The binder covers a mostly helical surface of a carboxymuconolactone decarboxylase family protein from Neobacillus, where a hydrophobic patch lies among charged side chains. It is an antibody Fv, with each chain numbered sequentially rather than by an antibody scheme. Nothing here is measured: every structure and every effect on binding is a model's prediction.

The target sequence is: MQQKTTKDWRDTIKEYDPEMDEKLFNYIGHILARESEIPRKYKELLLVATSSAMRNLSSLESHAQGALNHGATKKEIYEAISLASLSAGVPAFIEGLKVLEQLK

The starting design is: VH: QVQLVQSGAEVKKPGSSVKVSCRASGGTFNFAGFSWVRQAPGQGLEWMGGIFPFKNTVHYAQKFQGRVTITADASTSTAYMELSSLRSEDTAVYYCARGQDDPYPEYGFYDRNLHYWGQGTLVTVSS VL: AIRMTQSPSSVSASVGDRVTITCRASQSLRKELAWYQQKPGKAPKLLIYSASTLQSGVPSRFSGSGSGTDFTLTISSLQPEDFATYYCQQTYKSVYTFGPGTKVDIK

Modelled complex:
């Protein structure tokens, strides 16, 4: 497990443009946390699928965990990962399955 | 109601290590940042480091880097701080403290304010 | 790391007095500054966060102000239970820093 401290990405933003840190917080909350037509569970599953397609495994893990916390099942997460194969091919799907196996 | 309960007082010899636990109840354990803060007798508060369990990100004050390890176990809702190579100057009360739950922890925006505090753990280092 | 100072280091005051405590940072925190109260033998208690937002349950005689590098905690009319040590803390960077504390004593 990682024991090295790395510079927090918000520290870097605050060094160059502290107003951007505040705007990002509000922007993310506006899209993800607000009441909307797509319930939070499904927003998280959509982000699982897009993160898998982008091969961003860190984001995939975060949104898979977010999906679980909002009532998704591991089977629903599997299906979201599998959808990435239709846009990004089987390798994206296979890499996404590694994250699913380590959840929880 | 968020509550933090710490392990009991310890007496240690120089050169040894101590591991203090902080069991959290209330709120969602993974959605909050946890900090460890110590206070030597008659001295001020000294932030040692913290962890955000959702992302498993840790940060340490430079003074303690290399000697402190902070971990979290979501299955038991417990945060840990281990301080190694103990010296008499490490005699202090060690507090755990916690922020409020973050509404979208997926991006690492967690509450950095210390809303909830444990009762403190006295660690005495003497020969 | 961001360095924090507080002034005064101690103050003697009477019940009913207005007490003002100053906190200064080595760089701008914008508004990411918190104030804590600590009584002997007890864990610290959060009073104010985001420079001026009063924590739930904290009496309205406590107020905070400032932004950037200079911040102030004010107790408008000191009460017997307010004799304590007060700490500021920056949360602007991921490595937090406490100020050295200000002790508010009787008389």

Does heavy-chain Lys55Arg make the binder bind the target better? No, predicted binding stays about the same. This CDR-H2 residue hydrogen-bonds to the target's Ser62 as either lysine or arginine, though arginine also brings its positive charge near the target's Lys4. The starting design remains the best so far.

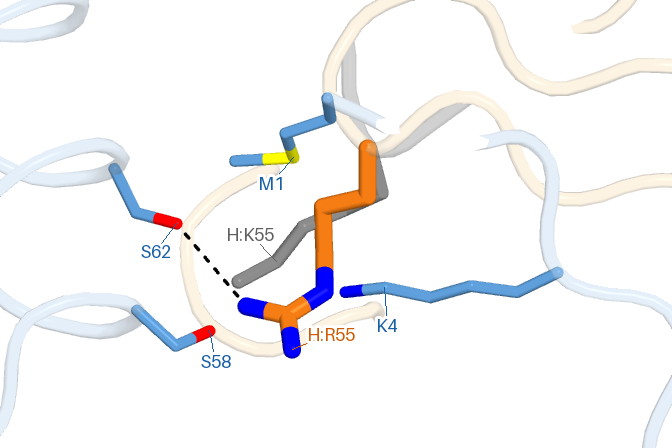
Heavy-chain Lys55Arg is shown with the target's Lys4 and Ser62, the old side chain in gray, the new one in orange and target residues in blue. Dashes in these pictures mark polar contacts in a single prediction; the discussion ignores those that don't recur across predictions.

Is the interaction likely to be reinforced by light-chain Tyr92Pro/Ser94Asn? No, it is predicted to be severely undermined. In CDR-L3, Tyr92 packs against and hydrogen-bonds with the target's Lys14, while Ser94 touches the target's Asp8 and hydrogen-bonds to its Asp11. The variant cannot be placed reliably, so its contacts are unknown. Proline may distort the loop, but either replacement could be responsible, and both are dropped.

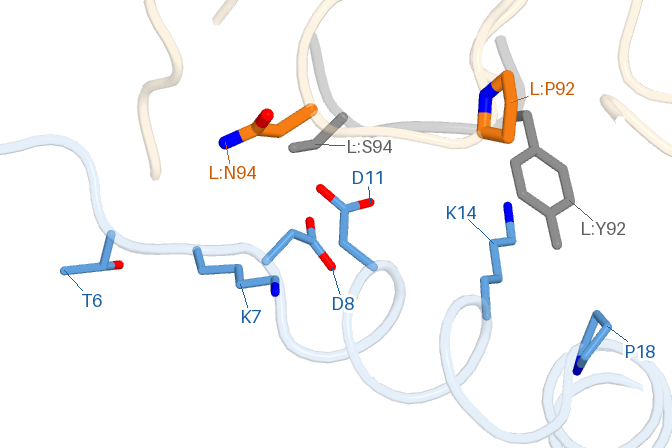
Light-chain Tyr92Pro/Ser94Asn is laid onto the earlier pose, near the target's Asp8, Asp11 and Lys14.

What does heavy-chain Val58Met/light-chain Ser94Arg do to affinity? It has no discernible predicted effect. In CDR-H2, valine grazes the target's Thr5, and methionine merely grazes its Lys4 instead. Light-chain Arg94 loses serine's side-chain hydrogen bond to the target's Asp11 but keeps the backbone one, which may be enough. Neither replacement is kept.

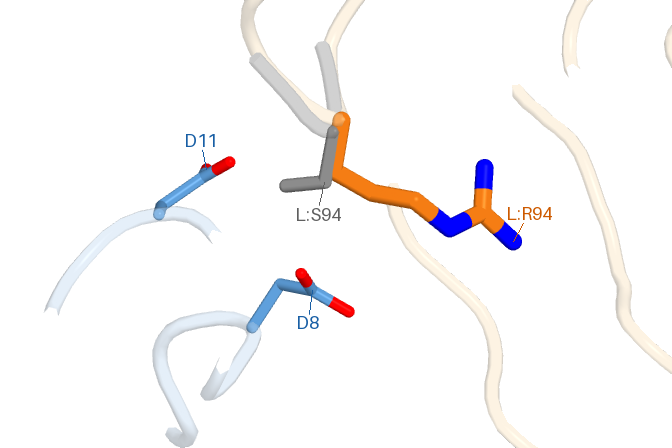
Light-chain Ser94Arg is shown with the target's Asp8 and Asp11.

How does heavy-chain Phe109Tyr affect recognition of the target? Predicted recognition looks essentially the same. In CDR-H3, phenylalanine packs against the target's Trp9, Arg10, Leu24, Phe25 and Ile28, whereas tyrosine only brushes Arg10. The contacts do not explain why losing so much packing costs so little. Phenylalanine stays.

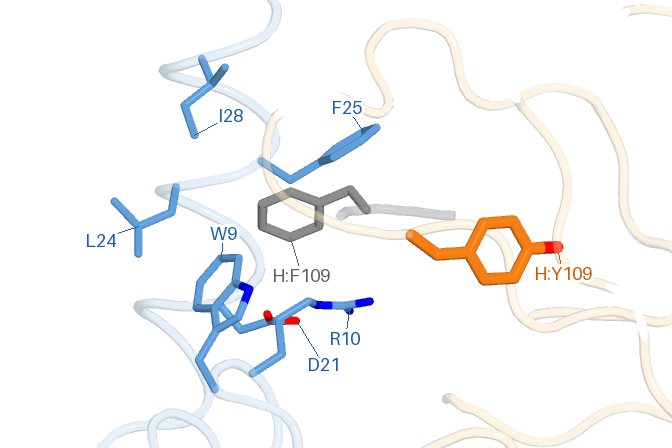
Heavy-chain Phe109Tyr is shown with the target's Trp9, Arg10, Leu24, Phe25 and Ile28.

How is binding affected by heavy-chain His59Arg/light-chain Arg30Tyr? Negatively, the model predicts. His59 in CDR-H2 rests on the target's Asp8, but arginine finds no lasting partner despite its complementary charge. In CDR-L1, Tyr30 keeps the packing on the target's Pro18 and loses the salt bridge to its Glu22, which light-chain Lys31 takes over. That compensation makes the lost histidine contact a plausible, unproven cause. The pair is discarded.

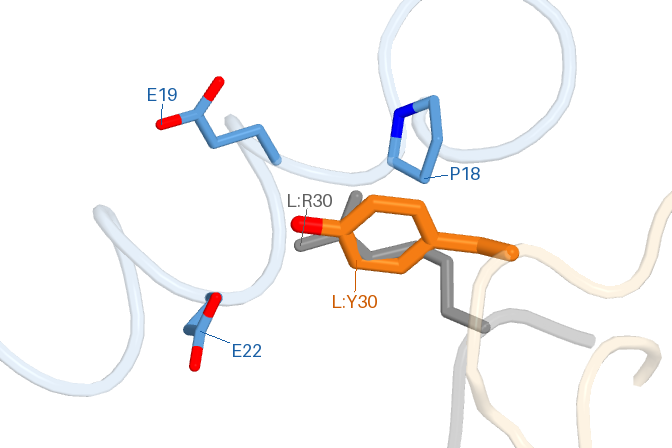
Light-chain Arg30Tyr is shown with the target's Pro18, Glu19 and Glu22.

Does light-chain Arg30Asn improve binding? No, predicted binding hardly changes. The shorter, neutral side chain gives up the target's Pro18 and Glu22, while CDR-H2 picks up contacts with the target's Gln2, Thr5 and Gly66. Those gains may compensate, or the salt bridge may simply be worth little. The starting design stays.

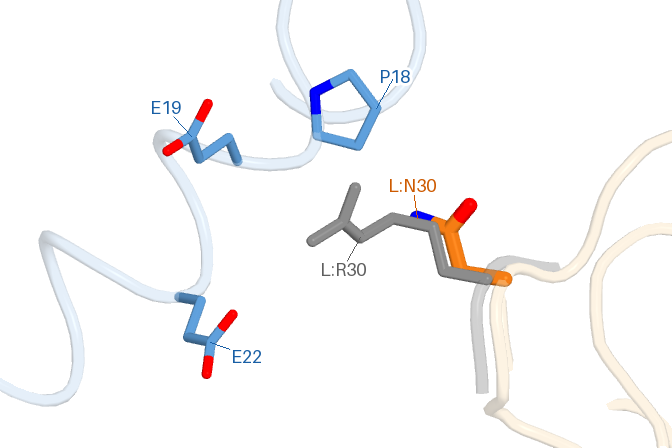
Light-chain Arg30Asn is shown with the target's Pro18, Glu19 and Glu22.

Is heavy-chain Phe109Leu/light-chain Tyr92Arg likely to reinforce the interaction? No, it is predicted to weaken it greatly. Leucine still touches the target's Trp9, Arg10 and Phe25, but not its Leu24 or Ile28. Light-chain Arg92 keeps its backbone hydrogen bond to the target's Lys14, yet loses the bond to that residue's backbone and sets one positive charge beside another. Since Phe109Tyr sheds more packing without penalty, repulsion is the likelier culprit, though it is not tested alone. Neither is kept.

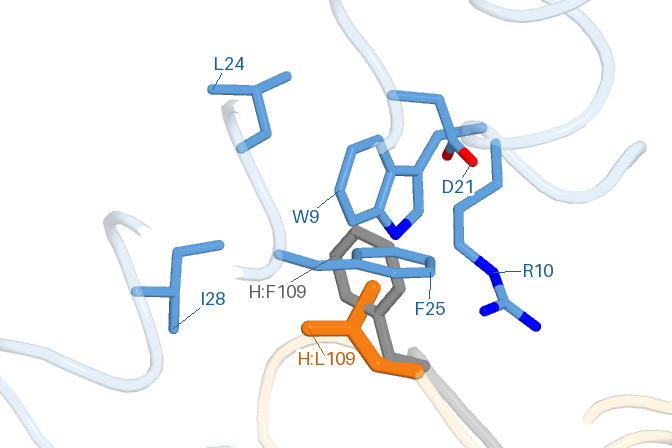
Heavy-chain Phe109Leu is shown with the target's Trp9, Arg10, Leu24, Phe25 and Ile28.

What is the effect of heavy-chain Val58Ala on affinity? Predicted affinity increases. Where valine only grazes the target's Thr5, alanine packs against its Gln3 and forms a backbone-to-backbone hydrogen bond with its Lys4. Heavy-chain Tyr60 also gains a hydrogen bond to that Gln3. A small side chain probably lets the target's N-terminal tail lie close along CDR-H2, which would also explain why methionine brings no such gain. This variant becomes the best design so far.

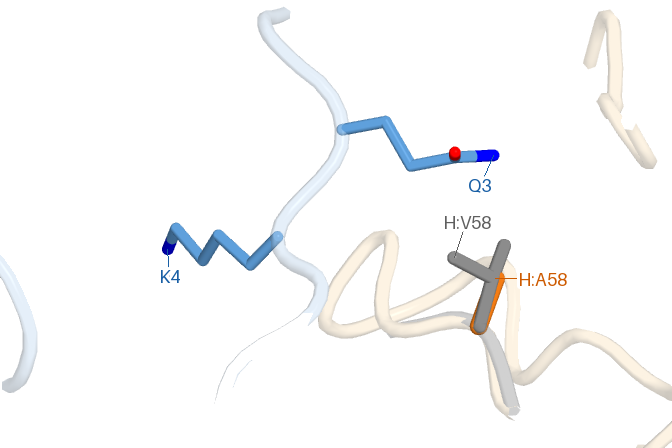
Heavy-chain Val58Ala is shown with the target's Gln3 and Lys4.

How does recognition respond to heavy-chain Glu106His/Arg112Phe? It is predicted to suffer badly. These CDR-H3 replacements remove two salt bridges, from Glu106 to the target's Arg40 and from Arg112 to its Asp8. Histidine touches the target's Ser59 in place of Ser62 and His63, phenylalanine makes no stable contact, and the binder shifts position. The charges probably help hold it in register, although their shares cannot be separated. Both original residues stay.

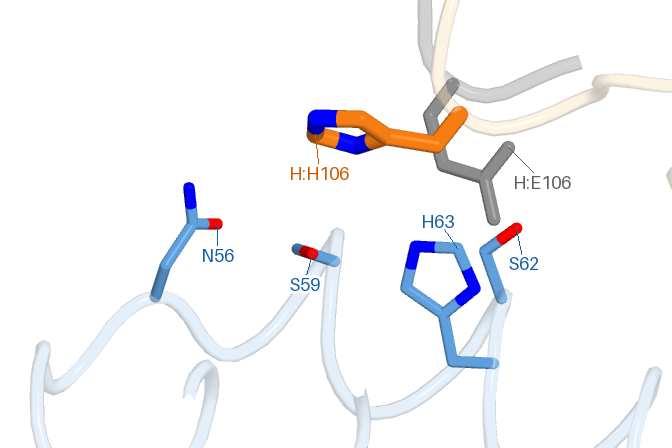
Heavy-chain Glu106His is shown with the target's Ser59, Ser62 and His63, the old binder laid onto the new pose.

How is binding affected by light-chain Arg30Leu/Ser94Lys? Very negatively, in the prediction. Leucine loses the salt bridge to the target's Glu22 and scarcely reaches its Pro18. Lysine gains a salt bridge to the target's Asp8 but loses both hydrogen bonds to its Asp11, and heavy-chain Ala58 lets go of the tail. Given that Arg30Asn is tolerated, these lost bonds may matter more than the lost salt bridge. The variant is rejected.

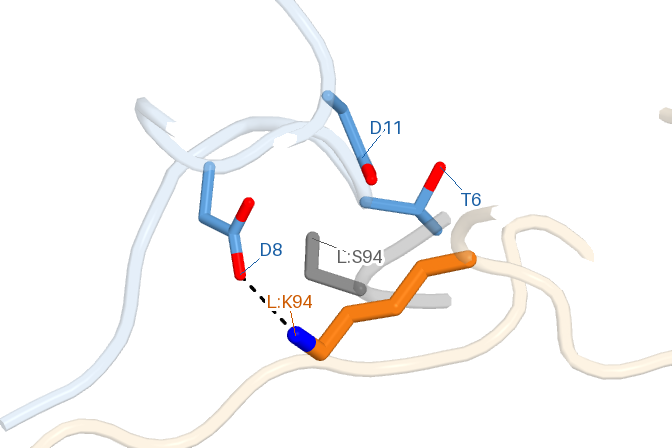
Light-chain Ser94Lys is shown with the target's Thr6, Asp8 and Asp11.

Does heavy-chain Asn56Arg/light-chain Arg30Tyr make the binder bind better? No, it is predicted to bind worse. Asn56 in CDR-H2 hydrogen-bonds to the backbone of the target's Met1 and Gln2. Arginine trades these bonds for a salt bridge to the target's Glu61, and several heavy-chain contacts with its Gln3 vanish. Light-chain Tyr30 keeps the target's Pro18 and hydrogen-bonds to its Glu22. Loosening the tail may explain the decline, but Arg30Tyr appears in an earlier losing pair too and could contribute. Neither is carried forward.

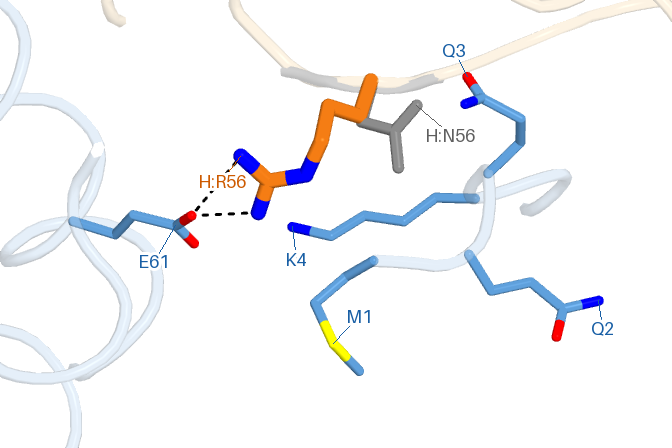
Heavy-chain Asn56Arg is shown with the target's Met1, Gln2, Gln3, Lys4 and Glu61.

Is the interaction likely to be reinforced by heavy-chain Tyr104Val/light-chain Tyr92Trp? Yes, it is likely reinforced, according to the model. In CDR-H3, valine gives up tyrosine's hydrogen bond to the backbone of the target's Phe25 and its contacts with Gly29 and Ala33. It keeps the packing on Phe25 and Ile28 and adds Leu32, all hydrophobic partners suited to valine. Light-chain Trp92 holds the target's Lys14 and extends its larger ring to Pro18. Better packing at either site could explain the gain, and both replacements join the best design so far.

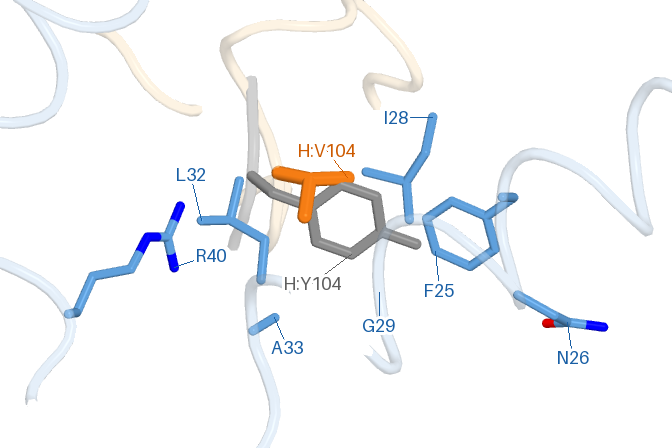
Heavy-chain Tyr104Val is shown with the target's Phe25, Ile28, Gly29, Leu32 and Ala33.

What does heavy-chain Phe31Ala/light-chain Tyr96Leu do to affinity? Computed affinity increases. Alanine in CDR-H1 gives up phenylalanine's packing on the target's Asn69 and His70, and light-chain position 96 in CDR-L3 has no persistent target contact before or after. Elsewhere, heavy-chain Glu106 gains contact with the target's Gly66, and light-chain Arg30 recovers a salt bridge to its Glu22 lost in the previous variant. The replaced residues' own contacts do not explain the improvement, which may be indirect. Both replacements are carried forward.

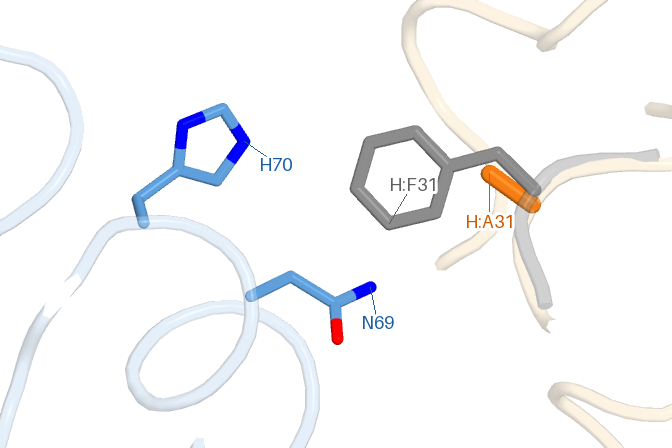
Heavy-chain Phe31Ala is shown with the target's Asn69 and His70.

How well is the target recognized after heavy-chain Tyr110Glu/light-chain Glu32Arg? Predicted recognition suffers. In CDR-H3, glutamate turns a glancing contact with the target's Arg10 into a salt bridge. In CDR-L1, however, arginine breaks the salt bridge to the target's Lys14 and puts positive charge near that same Arg10. Heavy-chain Pro103 and Val104 also lose the target's Phe25. The charge reversal is a plausible cause, though not an isolated one, and the pair is dropped.

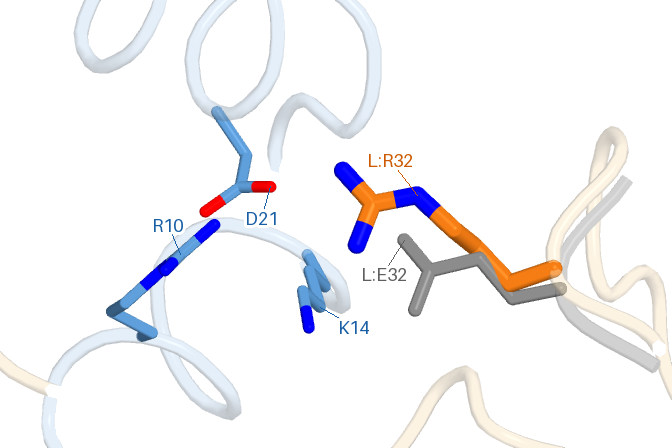
Light-chain Glu32Arg is shown with the target's Arg10, Lys14 and Asp21.

How is binding affected by light-chain Arg30Ala? It isn't, really, in the prediction. Alanine loses the packing on the target's Pro18 and Glu19 and the salt bridge to its Glu22. Together with the asparagine result, this suggests that these contacts add little. Arginine stays.

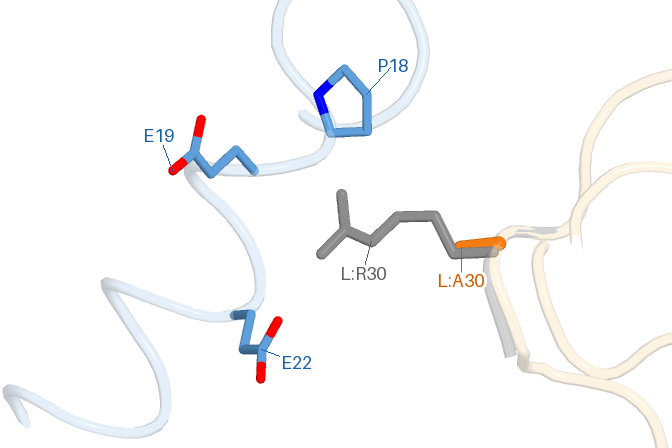
Light-chain Arg30Ala is shown with the target's Pro18, Glu19 and Glu22.

The best design overall carries heavy-chain Phe31Ala/Val58Ala/Tyr104Val and light-chain Tyr92Trp/Tyr96Leu. It has a confidently modelled interface and is predicted to bind far better than the starting design.

Its sequence is: VH: QVQLVQSGAEVKKPGSSVKVSCRASGGTFNAAGFSWVRQAPGQGLEWMGGIFPFKNTAHYAQKFQGRVTITADASTSTAYMELSSLRSEDTAVYYCARGQDDPVPEYGFYDRNLHYWGQGTLVTVSS VL: AIRMTQSPSSVSASVGDRVTITCRASQSLRKELAWYQQKPGKAPKLLIYSASTLQSGVPSRFSGSGSGTDFTLTISSLQPEDFATYYCQQTWKSVLTFGPGTKVDIK

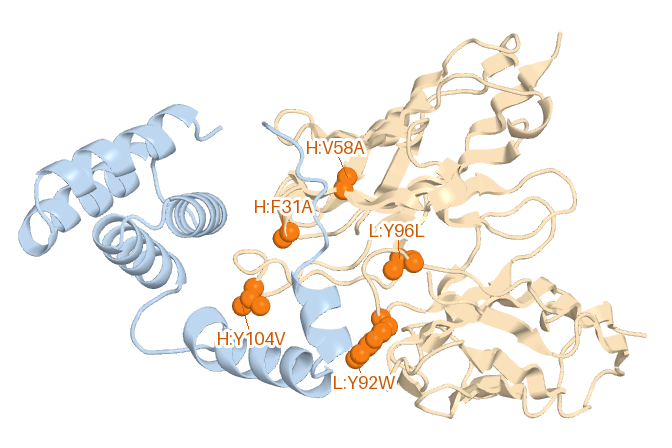
The final complex is shown with the target in pale blue, the binder in pale orange and the side chains that differ from the start as orange spheres.

For this target, the predictions favor a CDR-H2 that lies close against the N-terminal tail, with small alanine at heavy-chain 58 and hydrogen-bonding asparagine at 56. They favor hydrophobic CDR-H3 side chains over the target's Trp9, Leu24, Phe25, Ile28 and Leu32, supplied here by heavy-chain Val104, Tyr107 and Phe109, although tyrosine is tolerated at 109. In CDR-L3, they favor an aromatic ring at light-chain 92 against the target's Lys14 and Pro18, and a residue at 94 that preserves the backbone bond to its Asp11.

The charges that appear worth keeping are heavy-chain Glu106 facing the target's Arg40, heavy-chain Arg112 facing its Asp8, and light-chain Glu32 facing its Lys14. Light-chain Arg30 looks dispensable, as does a large ring at heavy-chain 31. The predictions argue against proline at light-chain 92, added positive charge near the target's Arg10 and Lys14, and trading backbone hydrogen bonds for a new salt bridge, though each warning rests on replacements made in pairs.